# Reading a nanobody interface on thioredoxin

An exposed tryptophan, just ahead of thioredoxin's redox-active cysteine pair, was the landmark of the site this nanobody covered. Around it, the target offered proline rings for nonpolar contact and open backbone for hydrogen bonding.

Thioredoxin target: MPVIRTCRQCGRKNRVPAGRLSDTGRCGVCKSSLPPLDEPLEVDPELFTEVVQNAHVPVLVDFWAAWCGPCRMAAPEVARTAADMAGKAIVVKVDTERYPALAARFNVRGIPHFVVFHAGQPVAQQAGVVNHQQLESWLKSAGSPSAA

Starting nanobody: EVQLVESGGGVVQPGGSLRLSCAASGFTDNTATMYWYRQAAGIERELIASISARGYTDYVDSVKGRFTISRDNSENTMYLQMNSLRAEDTGLYYCARRVPTLRLGPYVSVKFEKYWGQGTLVTVSS

Co-folded model of the target and the binder:
Amino acid sequence: MPVIRTCRQCGRKNRVPAGRLSDTGRCGVCKSSLPPLDEPLEVDPELFTEVVQNAHVPVLVDFWAAWCGPCRMAAPEVARTAADMAGKAIVVKVDTERYPALAARFNVRGIPHFVVFHAGQPVAQQAGVVNHQQLESWLKSAGSPSAA
Amino acid sequence: EVQLVESGGGVVQPGGSLRLSCAASGFTDNTATMYWYRQAAGIERELIASISARGYTDYVDSVKGRFTISRDNSENTMYLQMNSLRAEDTGLYYCARRVPTLRLGPYVSVKFEKYWGQGTLVTVSS
């Protein structure tokens, strides 16, 4: 499923494959740069799967709900992480009020709950509010080549 | 006192239908998400469907398209319409309701405790 990205120069909507969200692309009309996704992307289960399975970079997943006070405390940190890690990670949000079955697949027992994926596999997880420095540290660790 | 009471279970042939009900009473928070779980012999309870107070519904893949969850907030009752039943749908069906608990500590979170009903048995056999 493609994600719609708006060109900041000409306003044209561009269809970007989920696996290319971390890439610098070009607008199909004005040829200006389309920078990597730099904000958290809200996903349903189908888009979640497409992003996690096809990303070239680590994916941070934020399991949250609107009624959750600690989730609201974490939201600015998650947004900052998406901005700081643009091109180096993708950040997605899963609303657990809408999609509790997806949350159950990852044994989410409380929120906010963070999972880092690399190459389609979960490699780290943590329940509870954390700051963007910690989130970015996890993403940077997941993106580092393992010793061969 | 809080109470969840399931009803509507029974014996049905493959391809048949049942409608389960869960009546809730005594809860002070009528905005909580409610759930249907099932437990087949020898396995852990599994989430099969959920419905939020605002009407968002979610299903596991094994029941999607066959089961429909609904709620009537004026009656404080949740329903599960089960169509095209299969032998693997046999089990004890539980109604559950979210009871959130704030967890303090270095990683502040809201943990879910669930209040459970007693279950209603569904048997799908020829």

All structures and outcomes here were computed predictions, and none was measured at the bench. Residues are numbered sequentially along each chain, not by an antibody scheme.

At the start, the binder's CDR3 loop lay across target Trp67 and Pro70 and paired its backbone with those of target Arg109, Ile111 and Val129. CDR2 faced the target stretch from Glu97 to Ala101. Each mutant was made from, and compared with, the best design up to that point, called the parent sequence.

## Asp58→Lys

This CDR2 mutant was predicted to bind far more weakly and was dropped. Binder Asp58 had rested against target Tyr99 and Pro100 and hydrogen-bonded to the backbone of Ala101, near the start of a helix. Lysine cannot accept such a bond, a plausible cause, although the mutant had no reliable pose to inspect.

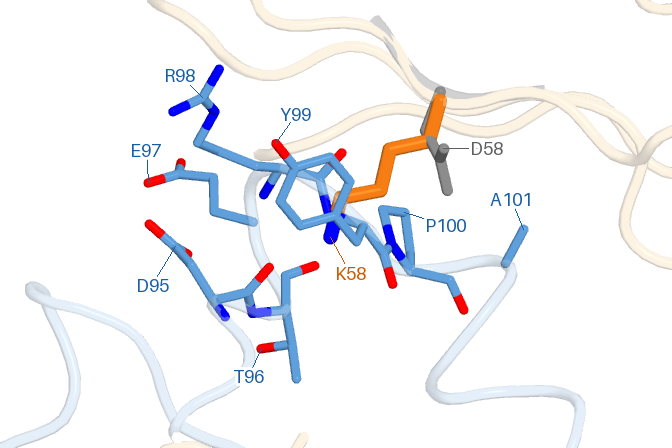
Asp58→Lys is laid onto the parent's pose near target Tyr99, Pro100 and Ala101, with the old side chain gray, the new one orange and target residues blue. These views use one predicted model apiece and draw its polar contacts as dashes; only those that persist from model to model count as bonds in the text.

## Tyr56→Val/Ser109→Thr

Predicted binding was much weaker with this pair, and the parent sequence stayed. In CDR2, Tyr56 had leaned on target Arg98, while Ser109 in CDR3 had only grazed target Pro70, Ile111, Pro112 and Gly128. The mutant could not be placed with confidence. Valine may have lacked reach, or threonine may have crowded its neighbors, but their effects could not be separated.

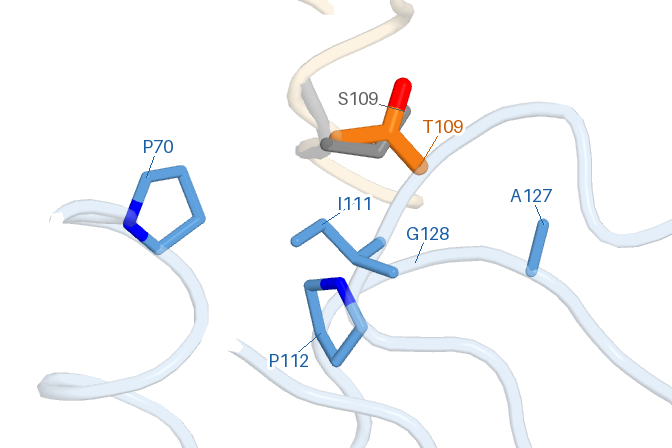
Ser109→Thr is shown among target Pro70, Ile111, Pro112 and Gly128.

## Asp58→Leu

With leucine at this CDR2 position, the nanobody was predicted to bind far more weakly. No dependable pose emerged, and the replacement was discarded. Leucine branches much as aspartate does but has no side-chain oxygen, which suggested that shape alone could not replace the hydrogen bond to target Ala101.

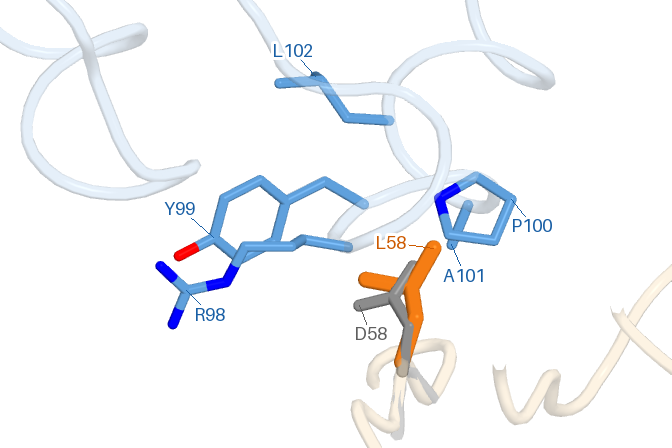
Asp58→Leu is overlaid on the parent's pose beside target Tyr99, Pro100 and Ala101.

## Ser109→Gly/Phe112→Asp

A large loss of predicted affinity ruled out these CDR3 replacements. Binder Phe112 had nestled against target Trp67, Arg109, Gly110 and Ile111, with a backbone hydrogen bond to Arg109, whereas binder Ser109 made only light contact. The mutant's placement was uncertain. A charge beside the tryptophan could have been costly, as could a loop loosened by glycine.

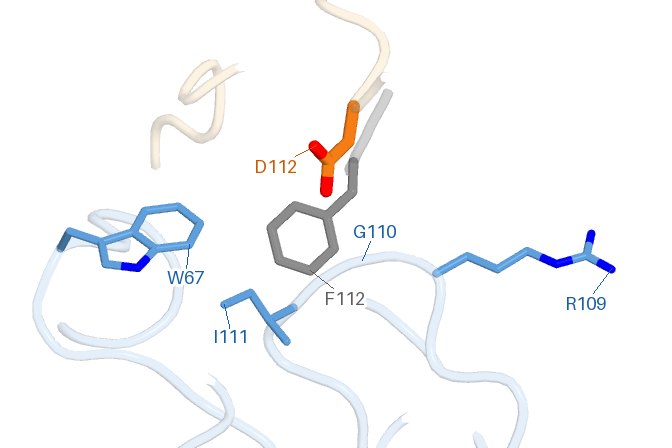
Phe112→Asp is laid onto the parent's pose with target Trp67, Arg109, Gly110 and Ile111.

## Pro106→Tyr

This CDR3 mutant was expected to bind much more weakly and was set aside. Binder Pro106 had merely brushed target Val129, and the tyrosine version gave no trustworthy pose, so contacts did not explain the loss. Proline restricts the backbone and may have helped shape the loop.

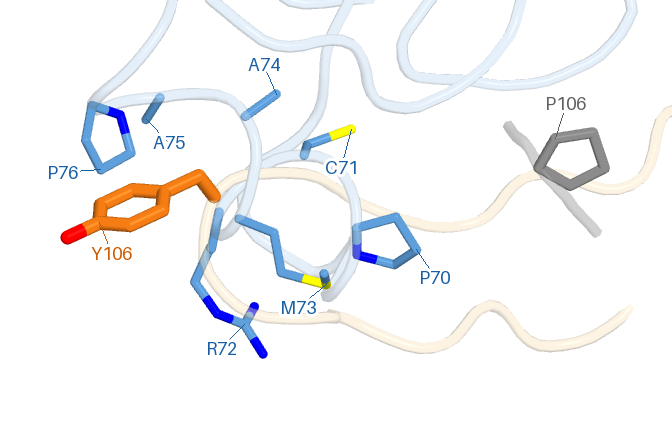
Pro106→Tyr is superimposed on the parent's pose, with target Pro70 through Pro76 drawn.

## Asp58→Glu

Lengthening the CDR2 acid weakened predicted binding, though less severely than lysine or leucine had, and aspartate was retained. The mutant had no convincing pose. Glutamate keeps the charge but adds a methylene group, so the hydrogen bond to target Ala101 probably depended on reach as well as chemistry.

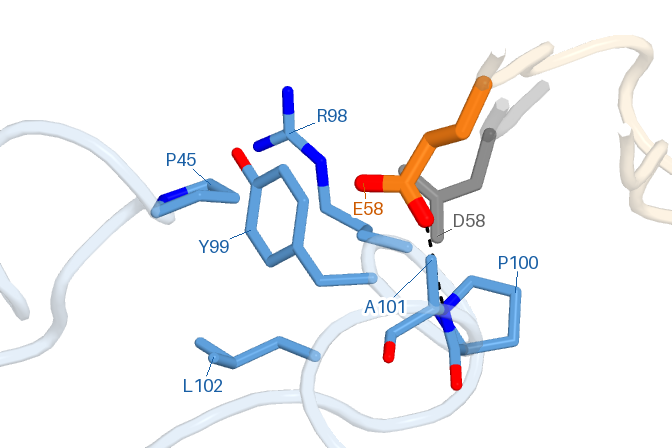
Asp58→Glu appears beside target Tyr99, Pro100 and Ala101.

## Tyr56→Asp/Asp58→His

The double CDR2 mutant was predicted to bind far more weakly and went no further. It removed both the ring that had met target Arg98 and the carboxylate that had bonded to target Ala101, and its own contacts could not be established. The earlier single replacements made position 58 a likely contributor, but the share of position 56 remained unknown.

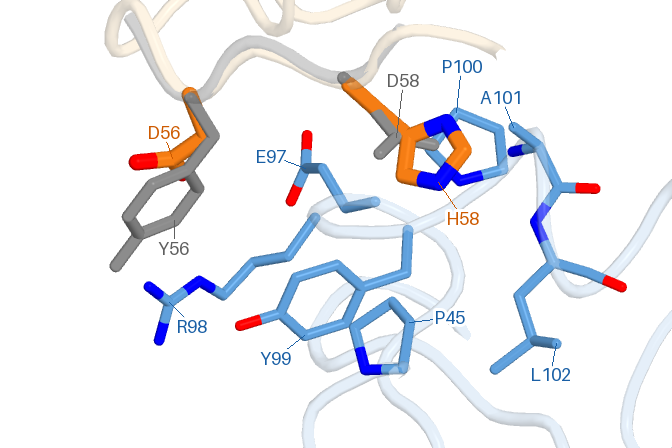
Tyr56→Asp/Asp58→His is laid onto the parent's pose along target Glu97 through Leu102.

## Val108→Pro

Proline at this CDR3 position gave a mutant predicted to bind more tightly, and it became the parent sequence. Binder Val108 had touched target Pro70 and formed a backbone hydrogen bond with target Val129. Proline preserved both and also settled against Val129. Although it lacks an amide hydrogen, proline can still accept a bond through its carbonyl, and its ring may have held the loop in a suitable shape.

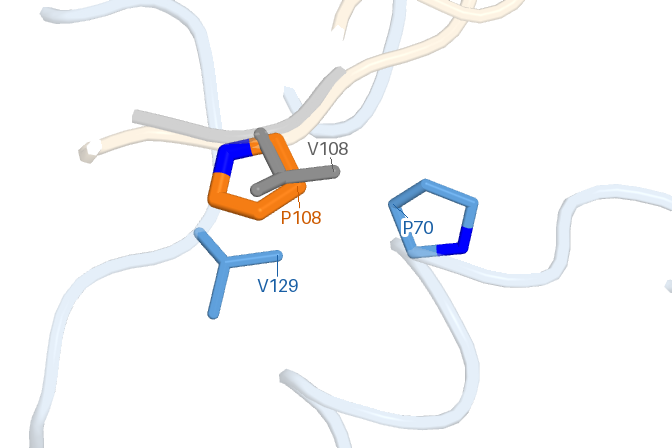
Val108→Pro is shown with target Pro70 and Val129.

## Arg98→Lys/Pro108→Thr

Modelled binding fell steeply with these CDR3 replacements, so neither was kept. Binder Arg98 had lain against target Trp67 and formed a salt bridge with target Glu97, while binder Pro108 had contacted target Pro70 and Val129. No credible pose remained. Lysine's shorter reach or the loss of the proline ring could each have mattered.

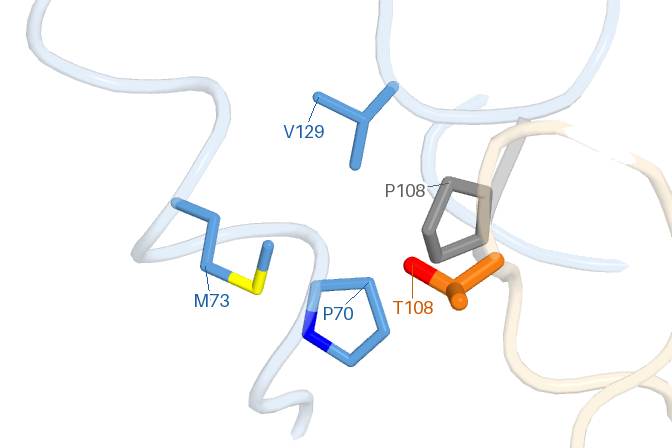
Pro108→Thr is drawn near target Pro70, Met73 and Val129.

## Val110→Ser

This CDR3 mutant was predicted to bind about as tightly as the parent sequence, which kept its valine. Serine gave up valine's contacts with target Cys68 and Pro70 but still touched Trp67 and retained the backbone bond to Ile111. Meanwhile, binder Phe112 gained contact with target Thr96 and Val108, perhaps offsetting the loss.

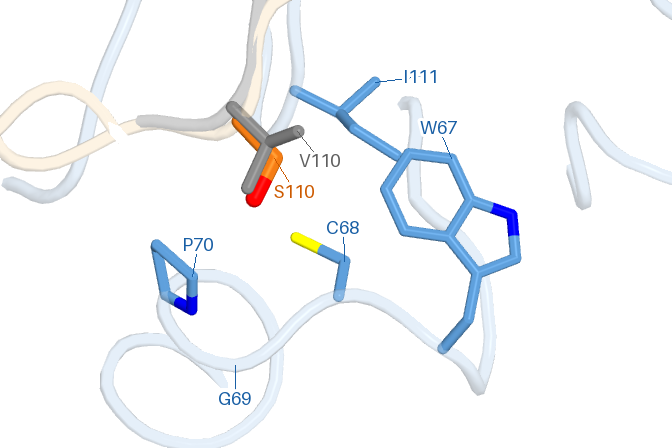
Val110→Ser appears with target Trp67, Cys68, Pro70 and Ile111.

## Phe112→Leu

Tighter binding was predicted for this CDR3 replacement, which joined Pro108 in the parent sequence. Leucine no longer touched target Gly110, but it maintained the contacts with Trp67, Arg109 and Ile111 and the backbone bond to Arg109. The contacts alone did not explain the gain. A smaller, still hydrophobic side chain may simply have fitted more comfortably beside the tryptophan.

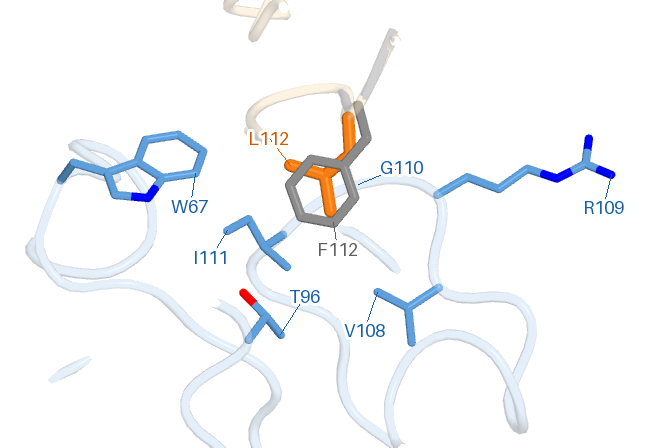
Phe112→Leu is shown among target Trp67, Arg109, Gly110 and Ile111.

## Asp58→Ala

Trimmed to alanine at this CDR2 position, the nanobody was predicted to bind far more weakly, and Asp58 stayed. Alanine still touched target Pro100 but lost Tyr99 and the hydrogen bond to Ala101. Elsewhere, binder Tyr35 parted from target Pro100, and binder Val110 from target Cys68. These wider losses suggested that aspartate helped seat the whole nanobody.

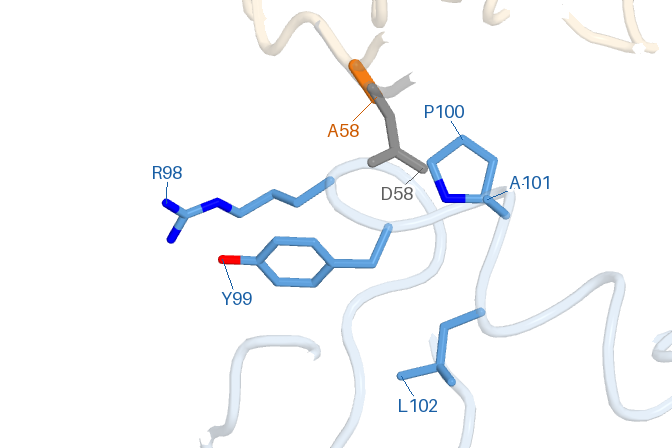
Asp58→Ala is drawn beside target Tyr99, Pro100 and Ala101.

## Pro108→Tyr

Much weaker binding was computed for this CDR3 mutant, leaving the parent sequence unchanged. Tyrosine held on to target Val129, backbone bond included, but lost target Pro70. Binder Pro100, Leu102 and Tyr107 also came away from target Trp67, Pro70 and Gly128, respectively, although binder Arg98 gained packing against target Glu97. The bulky ring probably displaced the loop from its close fit.

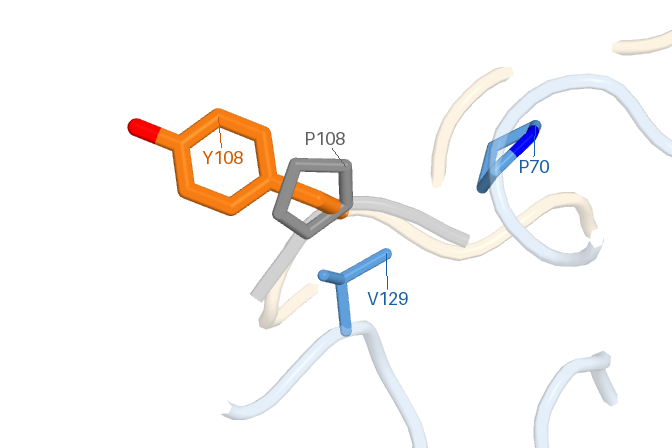
Pro108→Tyr appears with target Pro70 and Val129.

## Ala53→Gly/Arg98→Leu

This mutant was predicted to bind more tightly, and both replacements entered the parent sequence. In CDR3, Leu98 kept arginine's contact with target Trp67 but gave up the salt bridge to target Glu97. In CDR2, neither alanine nor glycine at position 53 touched the target steadily, yet binder Ser52 gained a hydrogen bond to Glu97 and binder Tyr56 came to rest against it. Leucine may have suited the tryptophan, or glycine may have let CDR2 adjust, but neither was tested alone.

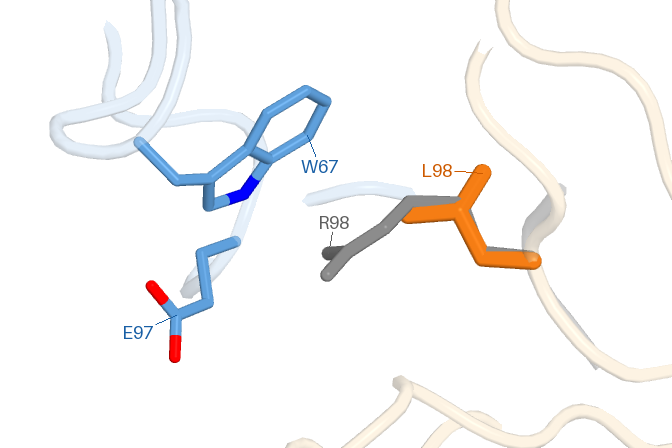
Binder Arg98→Leu is shown with target Trp67 and Glu97.

## Tyr107→Phe

Predicted binding was essentially unchanged by this CDR3 replacement, so tyrosine remained. Both rings lay against target Gly128 and Val130, which suggested that the hydroxyl group added little there.

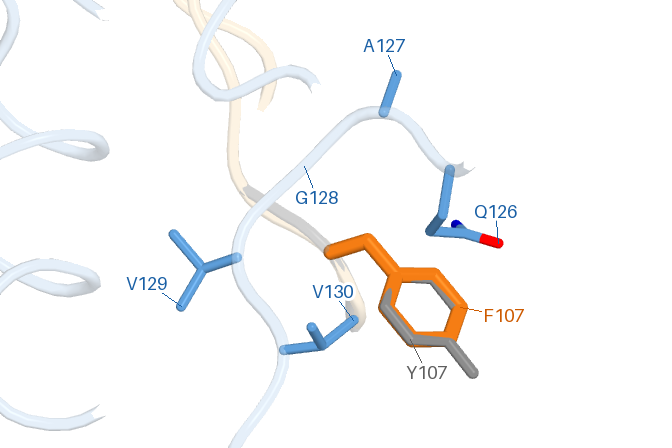
Tyr107→Phe is drawn along target Gln126 through Val130.

## The resulting design and what the predictions favored

The best design carried Ala53→Gly/Arg98→Leu/Val108→Pro/Phe112→Leu. It was predicted to bind far more tightly than the start, with a confidently modelled interface that also included a salt bridge from binder Arg54 to target Glu97.

Final nanobody: EVQLVESGGGVVQPGGSLRLSCAASGFTDNTATMYWYRQAAGIERELIASISGRGYTDYVDSVKGRFTISRDNSENTMYLQMNSLRAEDTGLYYCARLVPTLRLGPYPSVKLEKYWGQGTLVTVSS

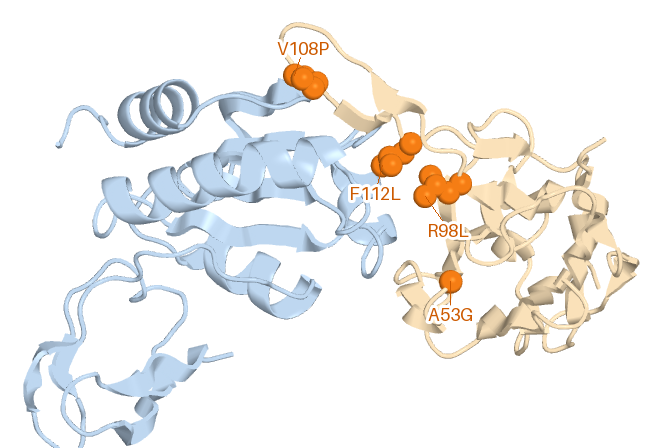
The whole final complex is shown with the target pale blue, the binder pale orange and the side chains that differ from the start as orange spheres.

Around target Trp67 and Pro70, the predictions favored a largely nonpolar CDR3, fastened by backbone hydrogen bonds from binder positions 108, 110 and 112. They preferred compact, rigid proline at 108 and leucine at 112. Leucine at 98 was favored together with glycine at 53 in CDR2. Position 110 accepted valine or serine, and 107 accepted tyrosine or phenylalanine.

In CDR2, the clearest preference was for aspartate at 58, whose short acidic side chain met the backbone of target Ala101, while binder Ser52, Arg54 and Tyr56 gathered around target Glu97. The predictions argued against every replacement tried at binder position 58 and against tyrosine in place of proline at 106 or 108. With less certainty, because the evidence came from paired replacements, they also discouraged removing the ring at 56 or placing an acid at 112.